# Antibody Fv substitutions against PurS

The target was phosphoribosylformylglycinamidine synthase subunit PurS from Actinomycetota.

Target sequence (residues cited without a prefix): MKATIYITRRPDIADPQGAAVLRGVHDLGFAQVDSIRIDKVITIELGATDLDGARADVEAMCEKLLANPVMEDYRIVLHEDDGDA

Starting Fv (H: heavy, L: light, each numbered sequentially): VH: EVQLLESGGGVVQPGGSLRLSCAASGFTLRDHTMNWVRQAPGRGLEWVSAIRPISGRTYYADSVKGRFTISRDNSKNTLYLQMNSLRAEDTAVYYCAKESVLEVPSDYYAAIGYWGQGTLVTVSS VL: DIVMTQSPLSLPVTPGEPASISCRSSQSDPFPGLPDQLDWYLQKPGQSPQLLIYLVSNRASGVPDRFSGSGSGTDFTLKISRVEAEDVGVYYCMQLSSSRYTFGQGTRLEIK

Predicted starting complex, target first:
Amino acid sequence: MKATIYITRRPDIADPQGAAVLRGVHDLGFAQVDSIRIDKVITIELGATDLDGARADVEAMCEKLLANPVMEDYRIVLHEDDGDA
Amino acid sequence: EVQLLESGGGVVQPGGSLRLSCAASGFTLRDHTMNWVRQAPGRGLEWVSAIRPISGRTYYADSVKGRFTISRDNSKNTLYLQMNSLRAEDTAVYYCAKESVLEVPSDYYAAIGYWGQGTLVTVSS
Amino acid sequence: DIVMTQSPLSLPVTPGEPASISCRSSQSDPFPGLPDQLDWYLQKPGQSPQLLIYLVSNRASGVPDRFSGSGSGTDFTLKISRVEAEDVGVYYCMQLSSSRYTFGQGTRLEIK
Repeated sequence: MKATIYITRRPDIADPQGAAVLRGVHDLGFAQVDSIRIDKVITIELGATDLDGARADVEAMCEKLLANPVMEDYRIVLHEDDGDA
Repeated sequence: EVQLLESGGGVVQPGGSLRLSCAASGFTLRDHTMNWVRQAPGRGLEWVSAIRPISGRTYYADSVKGRFTISRDNSKNTLYLQMNSLRAEDTAVYYCAKESVLEVPSDYYAAIGYWGQGTLVTVSS
Repeated sequence: DIVMTQSPLSLPVTPGEPASISCRSSQSDPFPGLPDQLDWYLQKPGQSPQLLIYLVSNRASGVPDRFSGSGSGTDFTLKISRVEAEDVGVYYCMQLSSSRYTFGQGTRLEIK
């Protein structure tokens, strides 16, 4: 089973990294770029067999470690193995 | 076989307190996001609070923040909502709601899938 | 602050006719490339709400195929191809963002 975790800053939280990259992109001559956002994607491989348990465990990892609970939102996508190996 | 049964509703004076309970069966409460949602008489649904599985991190609507506390007792498989400093606008049916893991082709996401029957809270002089 | 706006708020329909309910969000889902977290609930008279459609277009278990959802960004639509008497109730859209749920005002569907 795989879990993919998408992590983004909350809309009301400043993104200094995105702002710095945007300035750099403008300095390179790409003046038409209106905004840049830097997000994270984390992929987890786990041996879990129960969807509810796997979801709960991944969510706990996000709440405790993988995402900053003050500054970030996250979204968990679970993928079952097809068995075509 | 998922069942959610709210209790503890009643009539209370403004400024009073009340604790709602939601007895859960057919699943382990600790492993799912649980929510309280309310509906004032003749009005629409309003989300009140959530508690995350395992970590127990809590979230509140601005209208209740600082006055309401969501909690759970995993040994009793029961969700709670402690309501303090009650106001007339808190008058509503309060629903306990369970998040479910739901299939989208090749993937799984979460949404509220199960609701209790609701318990009426009336705040009046 | 997310505001969810439904229209119409009252929807009288002749049995067998189609119905359409609009939901508009003040804010787009922040995860481009993922399904929008936009769900639809039905509350039949005297009952608790029940999940009808999740993630814009996916029917919950037991929901007839005459129900369909569509939309993206900030504009979403629930359609009933042929309204039946059992479809009476209040329909709510809901968006999850920043660990908060926000419901629309509800659309009351009634049989003429």

All structures and binding effects here were computed rather than measured, so they are at best reasonable guesses.

## H:Y109I

Bearing H:Y109I, the binder was predicted to bind more strongly, and this mutant became the baseline. In CDR-H3, the tyrosine had packed on Val77, whereas isoleucine only grazed Arg55 and Ile76. L:Ser98 gained contacts with Arg10 and Asp73, while L:Gln37 lost its hold on Arg75. These shifts did not clearly explain the gain.

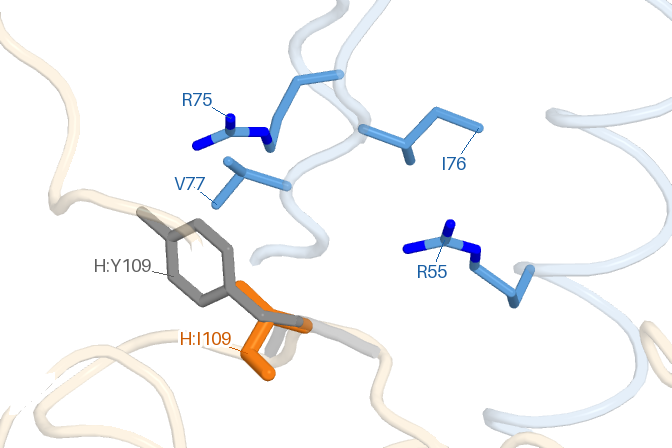
H:Y109I beside Arg55, Arg75, Ile76 and Val77, with the old side chain gray, the new one orange and target residues blue. Each close-up shows one of several predicted models, with close polar atoms joined by dashes; the description keeps to bonds found in a majority of the models.

## H:D107S

With H:D107S, engagement was expected to be enhanced, and the substitution was kept. Aspartate had packed on Val77 and hydrogen-bonded to His79; serine only brushed this strand. Its neighbour H:Tyr108 gained packing on Leu78, so a smaller, neutral residue may have let CDR-H3 settle better.

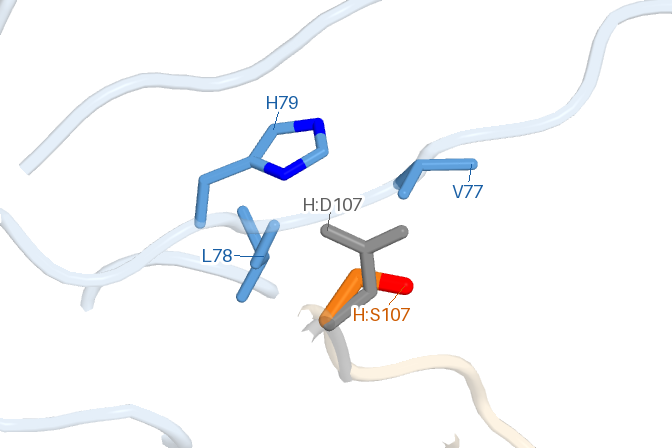
H:D107S beside Val77, Leu78 and His79.

## H:Y108F

Under H:Y108F, the modelled interaction was essentially unaffected, and the baseline stood. Phenylalanine kept the packing on Leu51, Leu78 and Glu80 and the backbone hydrogen bond with Leu78. Only the hydrogen bond to Glu80 disappeared, suggesting that the hydroxyl contributed little.

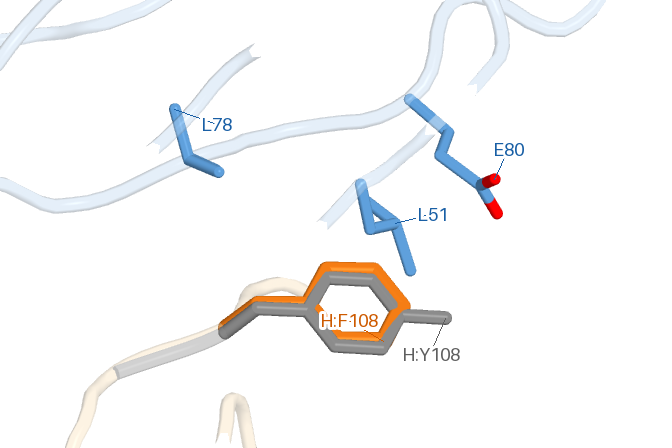
H:Y108F beside Leu51, Leu78 and Glu80.

## L:F31Q and L:D36W

Bearing L:F31Q and L:D36W, the binder had about the same predicted strength, and neither was kept. In CDR-L1, L:Phe31 had covered Tyr6 to Thr8 and Asp73 to Arg75, while glutamine packed only on Tyr6. L:Trp36, like the aspartate before it, hardly reached Arg75. New contacts elsewhere, including a hydrogen bond from L:Ser98 to the Tyr74 backbone, may have offset the lost ring.

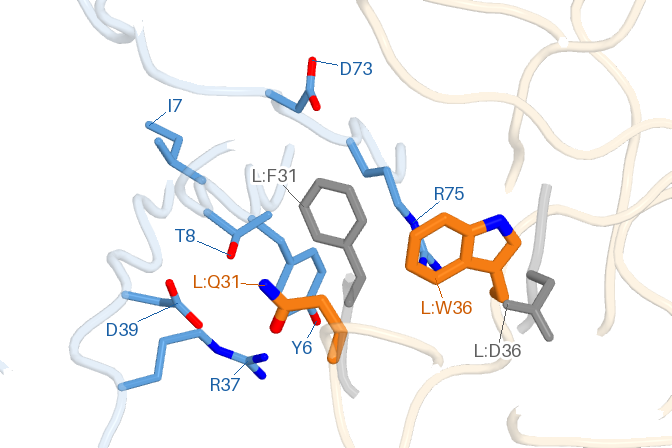
L:F31Q and L:D36W near Tyr6, Thr8, Asp73 and Arg75.

## H:R57F and H:S106Y

With H:R57F and H:S106Y, predicted engagement was impaired, and both were dropped. In CDR-H2, H:Arg57 had formed a salt bridge with Glu63, hydrogen-bonded to its backbone and packed on it and Pro69. Phenylalanine retained only the Glu63 packing. Either residue at H:106 just skimmed His79, making the lost arginine the likelier cause, though it was not tested alone.

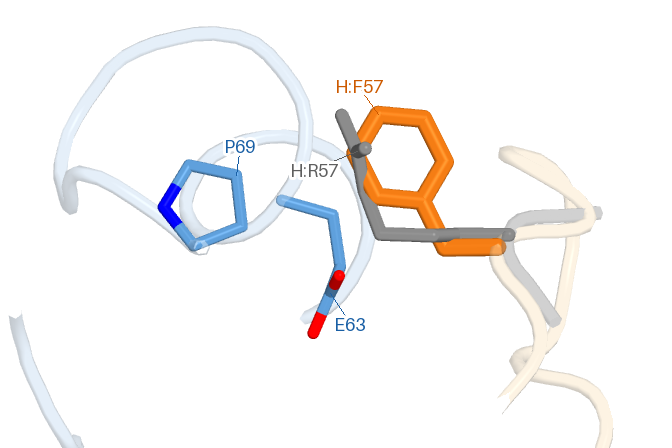
H:R57F beside Glu63 and Pro69.

## H:P53I and L:D29T

Under H:P53I and L:D29T, the computed interaction was disfavoured, so the baseline stayed. H:Pro53 had rested on the helix at Ala56 and Glu59, but isoleucine reached only Ala56. L:Thr29 lost the aspartate's salt bridge with Arg75 and found no stable partner. Either loss could have been responsible.

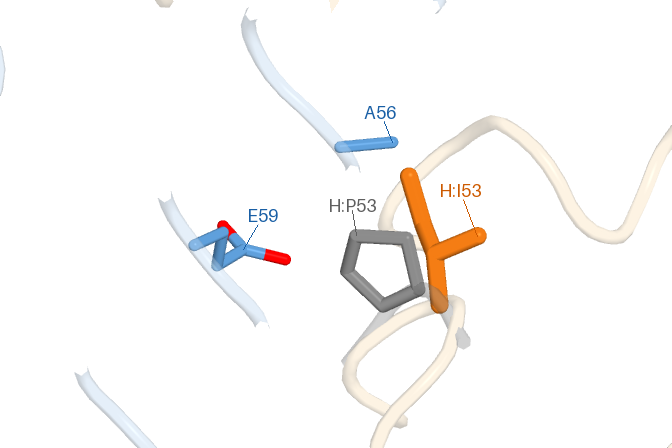
H:P53I beside Ala56 and Glu59.

## H:S107D and L:L34M

Bearing H:S107D and L:L34M, the binder was predicted to bind less strongly, and the pair was discarded. The restored aspartate regained Val77 and His79, while H:Tyr108 lost its packing on Leu78. L:Met34 kept leucine's contacts with Tyr6 and Arg75 and added Val77. The decline fitted the earlier preference for serine at H:107, although methionine may have contributed.

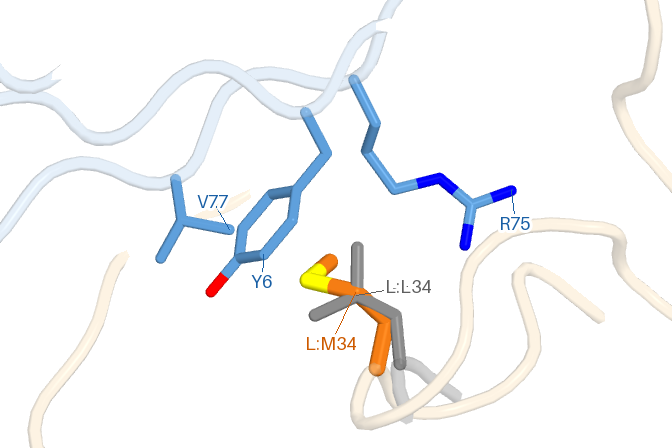
L:L34M beside Tyr6, Arg75 and Val77.

## H:R52K

With H:R52K, engagement was expected to be enhanced, giving a new baseline. Arginine in this CDR-H2 position had formed salt bridges with Glu59 and Glu63. Lysine packed on both but paired only with Glu59, and H:Thr33 lost its hydrogen bond to that residue. The slimmer cation may have fitted this acidic helix better, though the contacts alone did not show why.

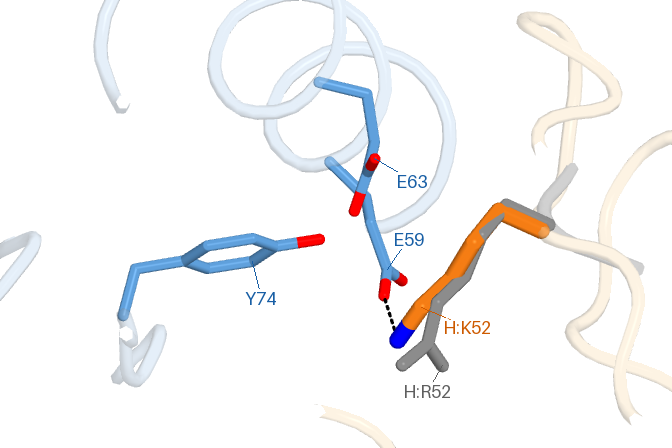
H:R52K near Glu59, Glu63 and Tyr74.

## H:A110S

Under H:A110S, the predicted interaction was largely unaffected, and alanine stayed. Both small residues made only glancing contact with Arg55. A close approach between the like charges of H:Glu99 and Glu59 disappeared without evident benefit.

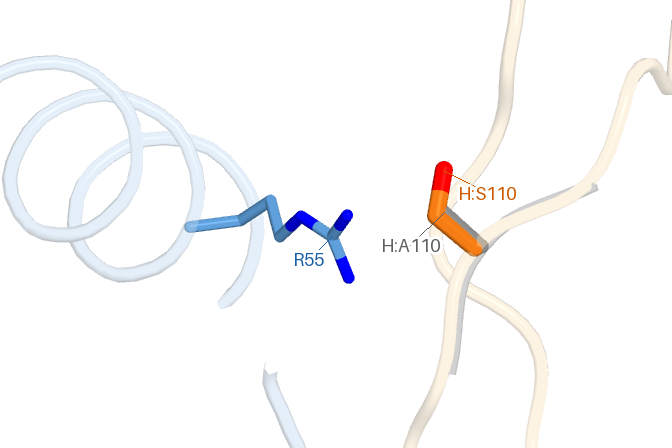
H:A110S beside Arg55.

## L:Q27H and L:F31S

Bearing L:Q27H and L:F31S, the binder showed little change in modelled strength, and neither was adopted. Histidine packed on Pro11, which glutamine had only brushed. Serine kept just Tyr6 from the phenylalanine's broad footprint, and L:Pro30 lost its packing on Thr8. Again the ring seemed replaceable, unless the accompanying substitution compensated.

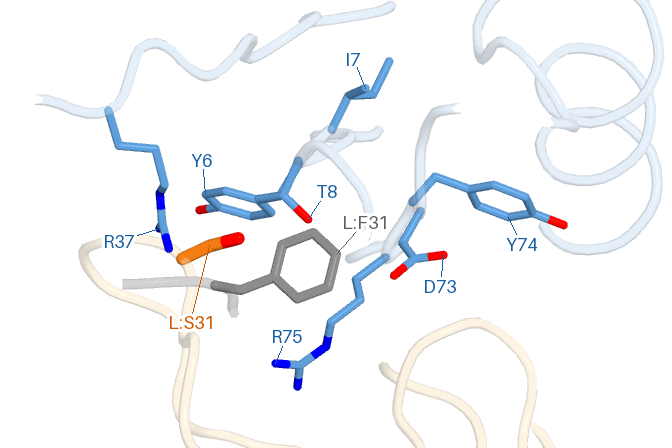
L:F31S near Tyr6 to Thr8 and Asp73 to Arg75.

## H:Y108A and L:L34Y

With H:Y108A and L:L34Y, computed engagement was impaired, and the baseline stood. H:Ala108 kept Leu51 and the backbone bond with Leu78, but lost the packing on Leu78 and all contact with Glu80. L:Tyr34 held Tyr6 but lost Arg75, and H:Glu103 came close to the similarly charged Glu80. Since phenylalanine had been tolerated at H:108, its ring plausibly mattered, but the pair left this unproven.

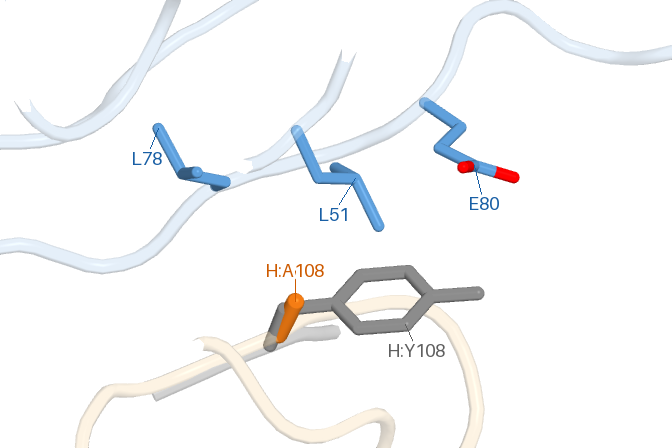
H:Y108A beside Leu51, Leu78 and Glu80.

## L:P32L

Under L:P32L, the interaction was predicted to be about the same, so proline remained. It had made no lasting target contact, and leucine only grazed Arg37, probably too lightly for its hydrophobic surface to help.

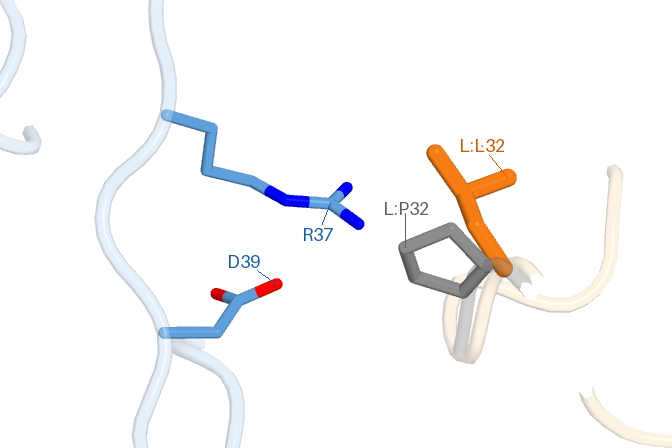
L:P32L near Arg37 and Asp39.

## L:P30Y

Bearing L:P30Y, the binder was expected to bind with similar strength, and the mutant was set aside. Proline had packed on Thr8; tyrosine instead lay against Arg37 and hydrogen-bonded to it through the backbone. L:Gln27 also gained packing on Pro11. The exchange appeared roughly even.

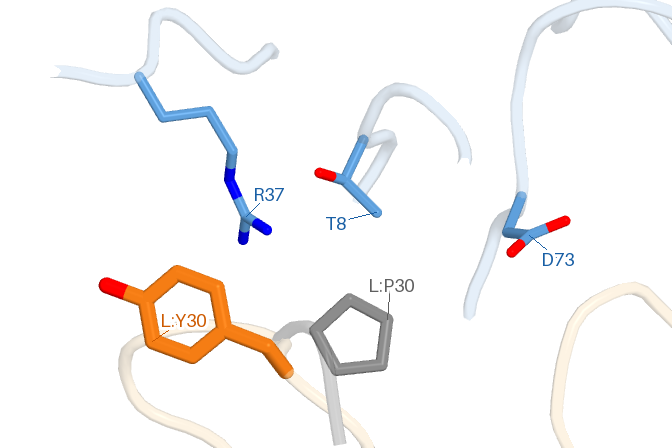
L:P30Y near Thr8, Arg37 and Asp73.

## L:P32D

With L:P32D, predicted engagement was preserved without improving, and the baseline stayed. Aspartate formed a salt bridge with Arg37 where proline had lacked a partner. At the rim of the interface, that pairing may only have repaid the cost of displacing water.

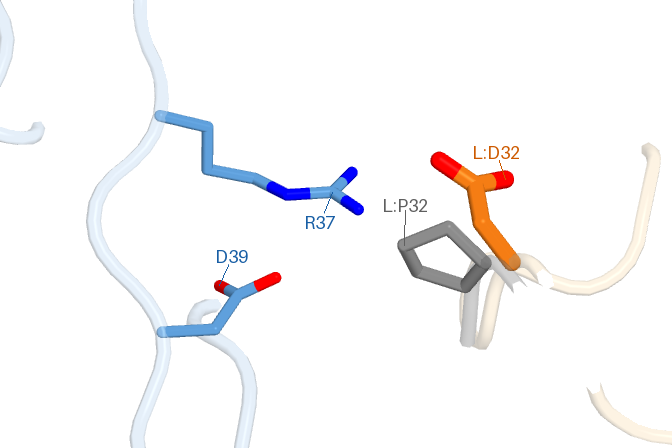
L:P32D near Arg37 and Asp39.

## L:Q37E

Under L:Q37E, the modelled interaction was little affected, and glutamine was retained. It had scarcely reached Arg75, whereas glutamate packed on it and formed a salt bridge. Arg75 already paired with L:Asp29, which may have limited the value of another acid.

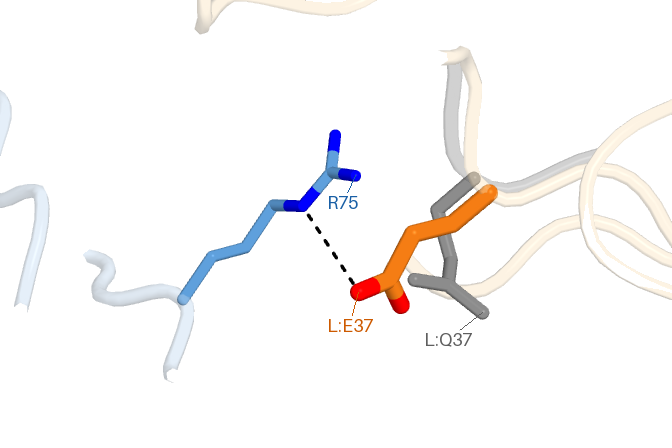
L:Q37E beside Arg75.

## H:D31I and L:S99Q

Bearing H:D31I and L:S99Q, the binder was predicted to bind more strongly, and both were kept. In CDR-H1, isoleucine packed on Asp52 and Ala56, which aspartate had only skimmed, and removed a negative charge near the acidic helix. In CDR-L3, L:Ser99 had lacked steady contact; the longer glutamine packed on Tyr74 and hydrogen-bonded to its backbone and to Asp73, while L:Ser98 lost a hydrogen bond to Asp73. Either or both substitutions could have produced the gain.

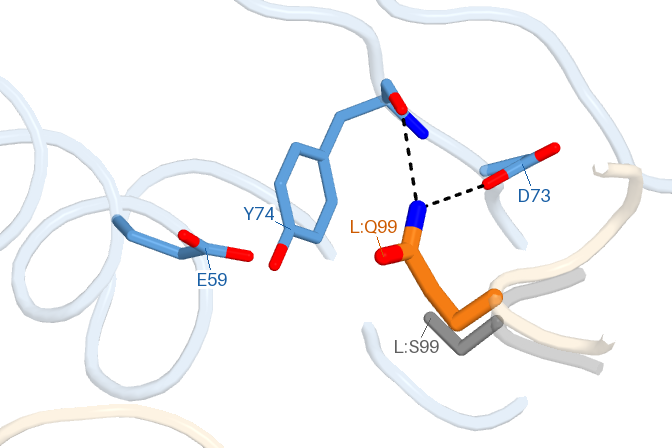
L:S99Q near Glu59, Asp73 and Tyr74.

## Resulting design

The best design carried H:D31I, H:R52K, H:D107S, H:Y109I and L:S99Q. Its predicted binding was far better than the starting Fv's, with moderate confidence in the modelled interface.

Sequence: VH: EVQLLESGGGVVQPGGSLRLSCAASGFTLRIHTMNWVRQAPGRGLEWVSAIKPISGRTYYADSVKGRFTISRDNSKNTLYLQMNSLRAEDTAVYYCAKESVLEVPSSYIAAIGYWGQGTLVTVSS VL: DIVMTQSPLSLPVTPGEPASISCRSSQSDPFPGLPDQLDWYLQKPGQSPQLLIYLVSNRASGVPDRFSGSGSGTDFTLKISRVEAEDVGVYYCMQLSSQRYTFGQGTRLEIK

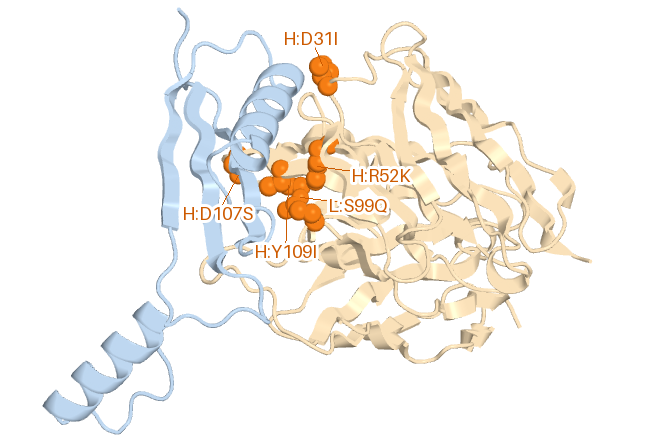
The whole complex, with the target pale blue, the binder pale orange and side chains differing from the start as orange spheres.

## What the predictions favoured

Along the helix from Asp52 to Lys64, the predictions favoured cations facing Glu59 and Glu63: lysine at H:52 and, probably, arginine at H:57. H:Ile31, H:Pro53 and H:Ile54 provided nonpolar packing around Ala56.

Along the strand from Asp73 to His79, the favoured arrangement had an aromatic ring at H:108 against Leu51, Leu78 and Glu80, with a backbone bond to Leu78. Serine beat aspartate at H:107, and isoleucine beat tyrosine at H:109, despite less direct contact. On the light chain, the best design placed L:Asp29 and L:Leu34 against Arg75, and L:Gln99 against Asp73 and Tyr74.

The changes to avoid were aspartate at H:107 and, on the evidence of paired substitutions only, loss of H:Arg57, H:Pro53, the H:108 ring, L:Asp29 or L:Leu34. Extra salt bridges to Arg37 or Arg75 brought no clear predicted gain, and L:Phe31 seemed less essential than its broad footprint suggested.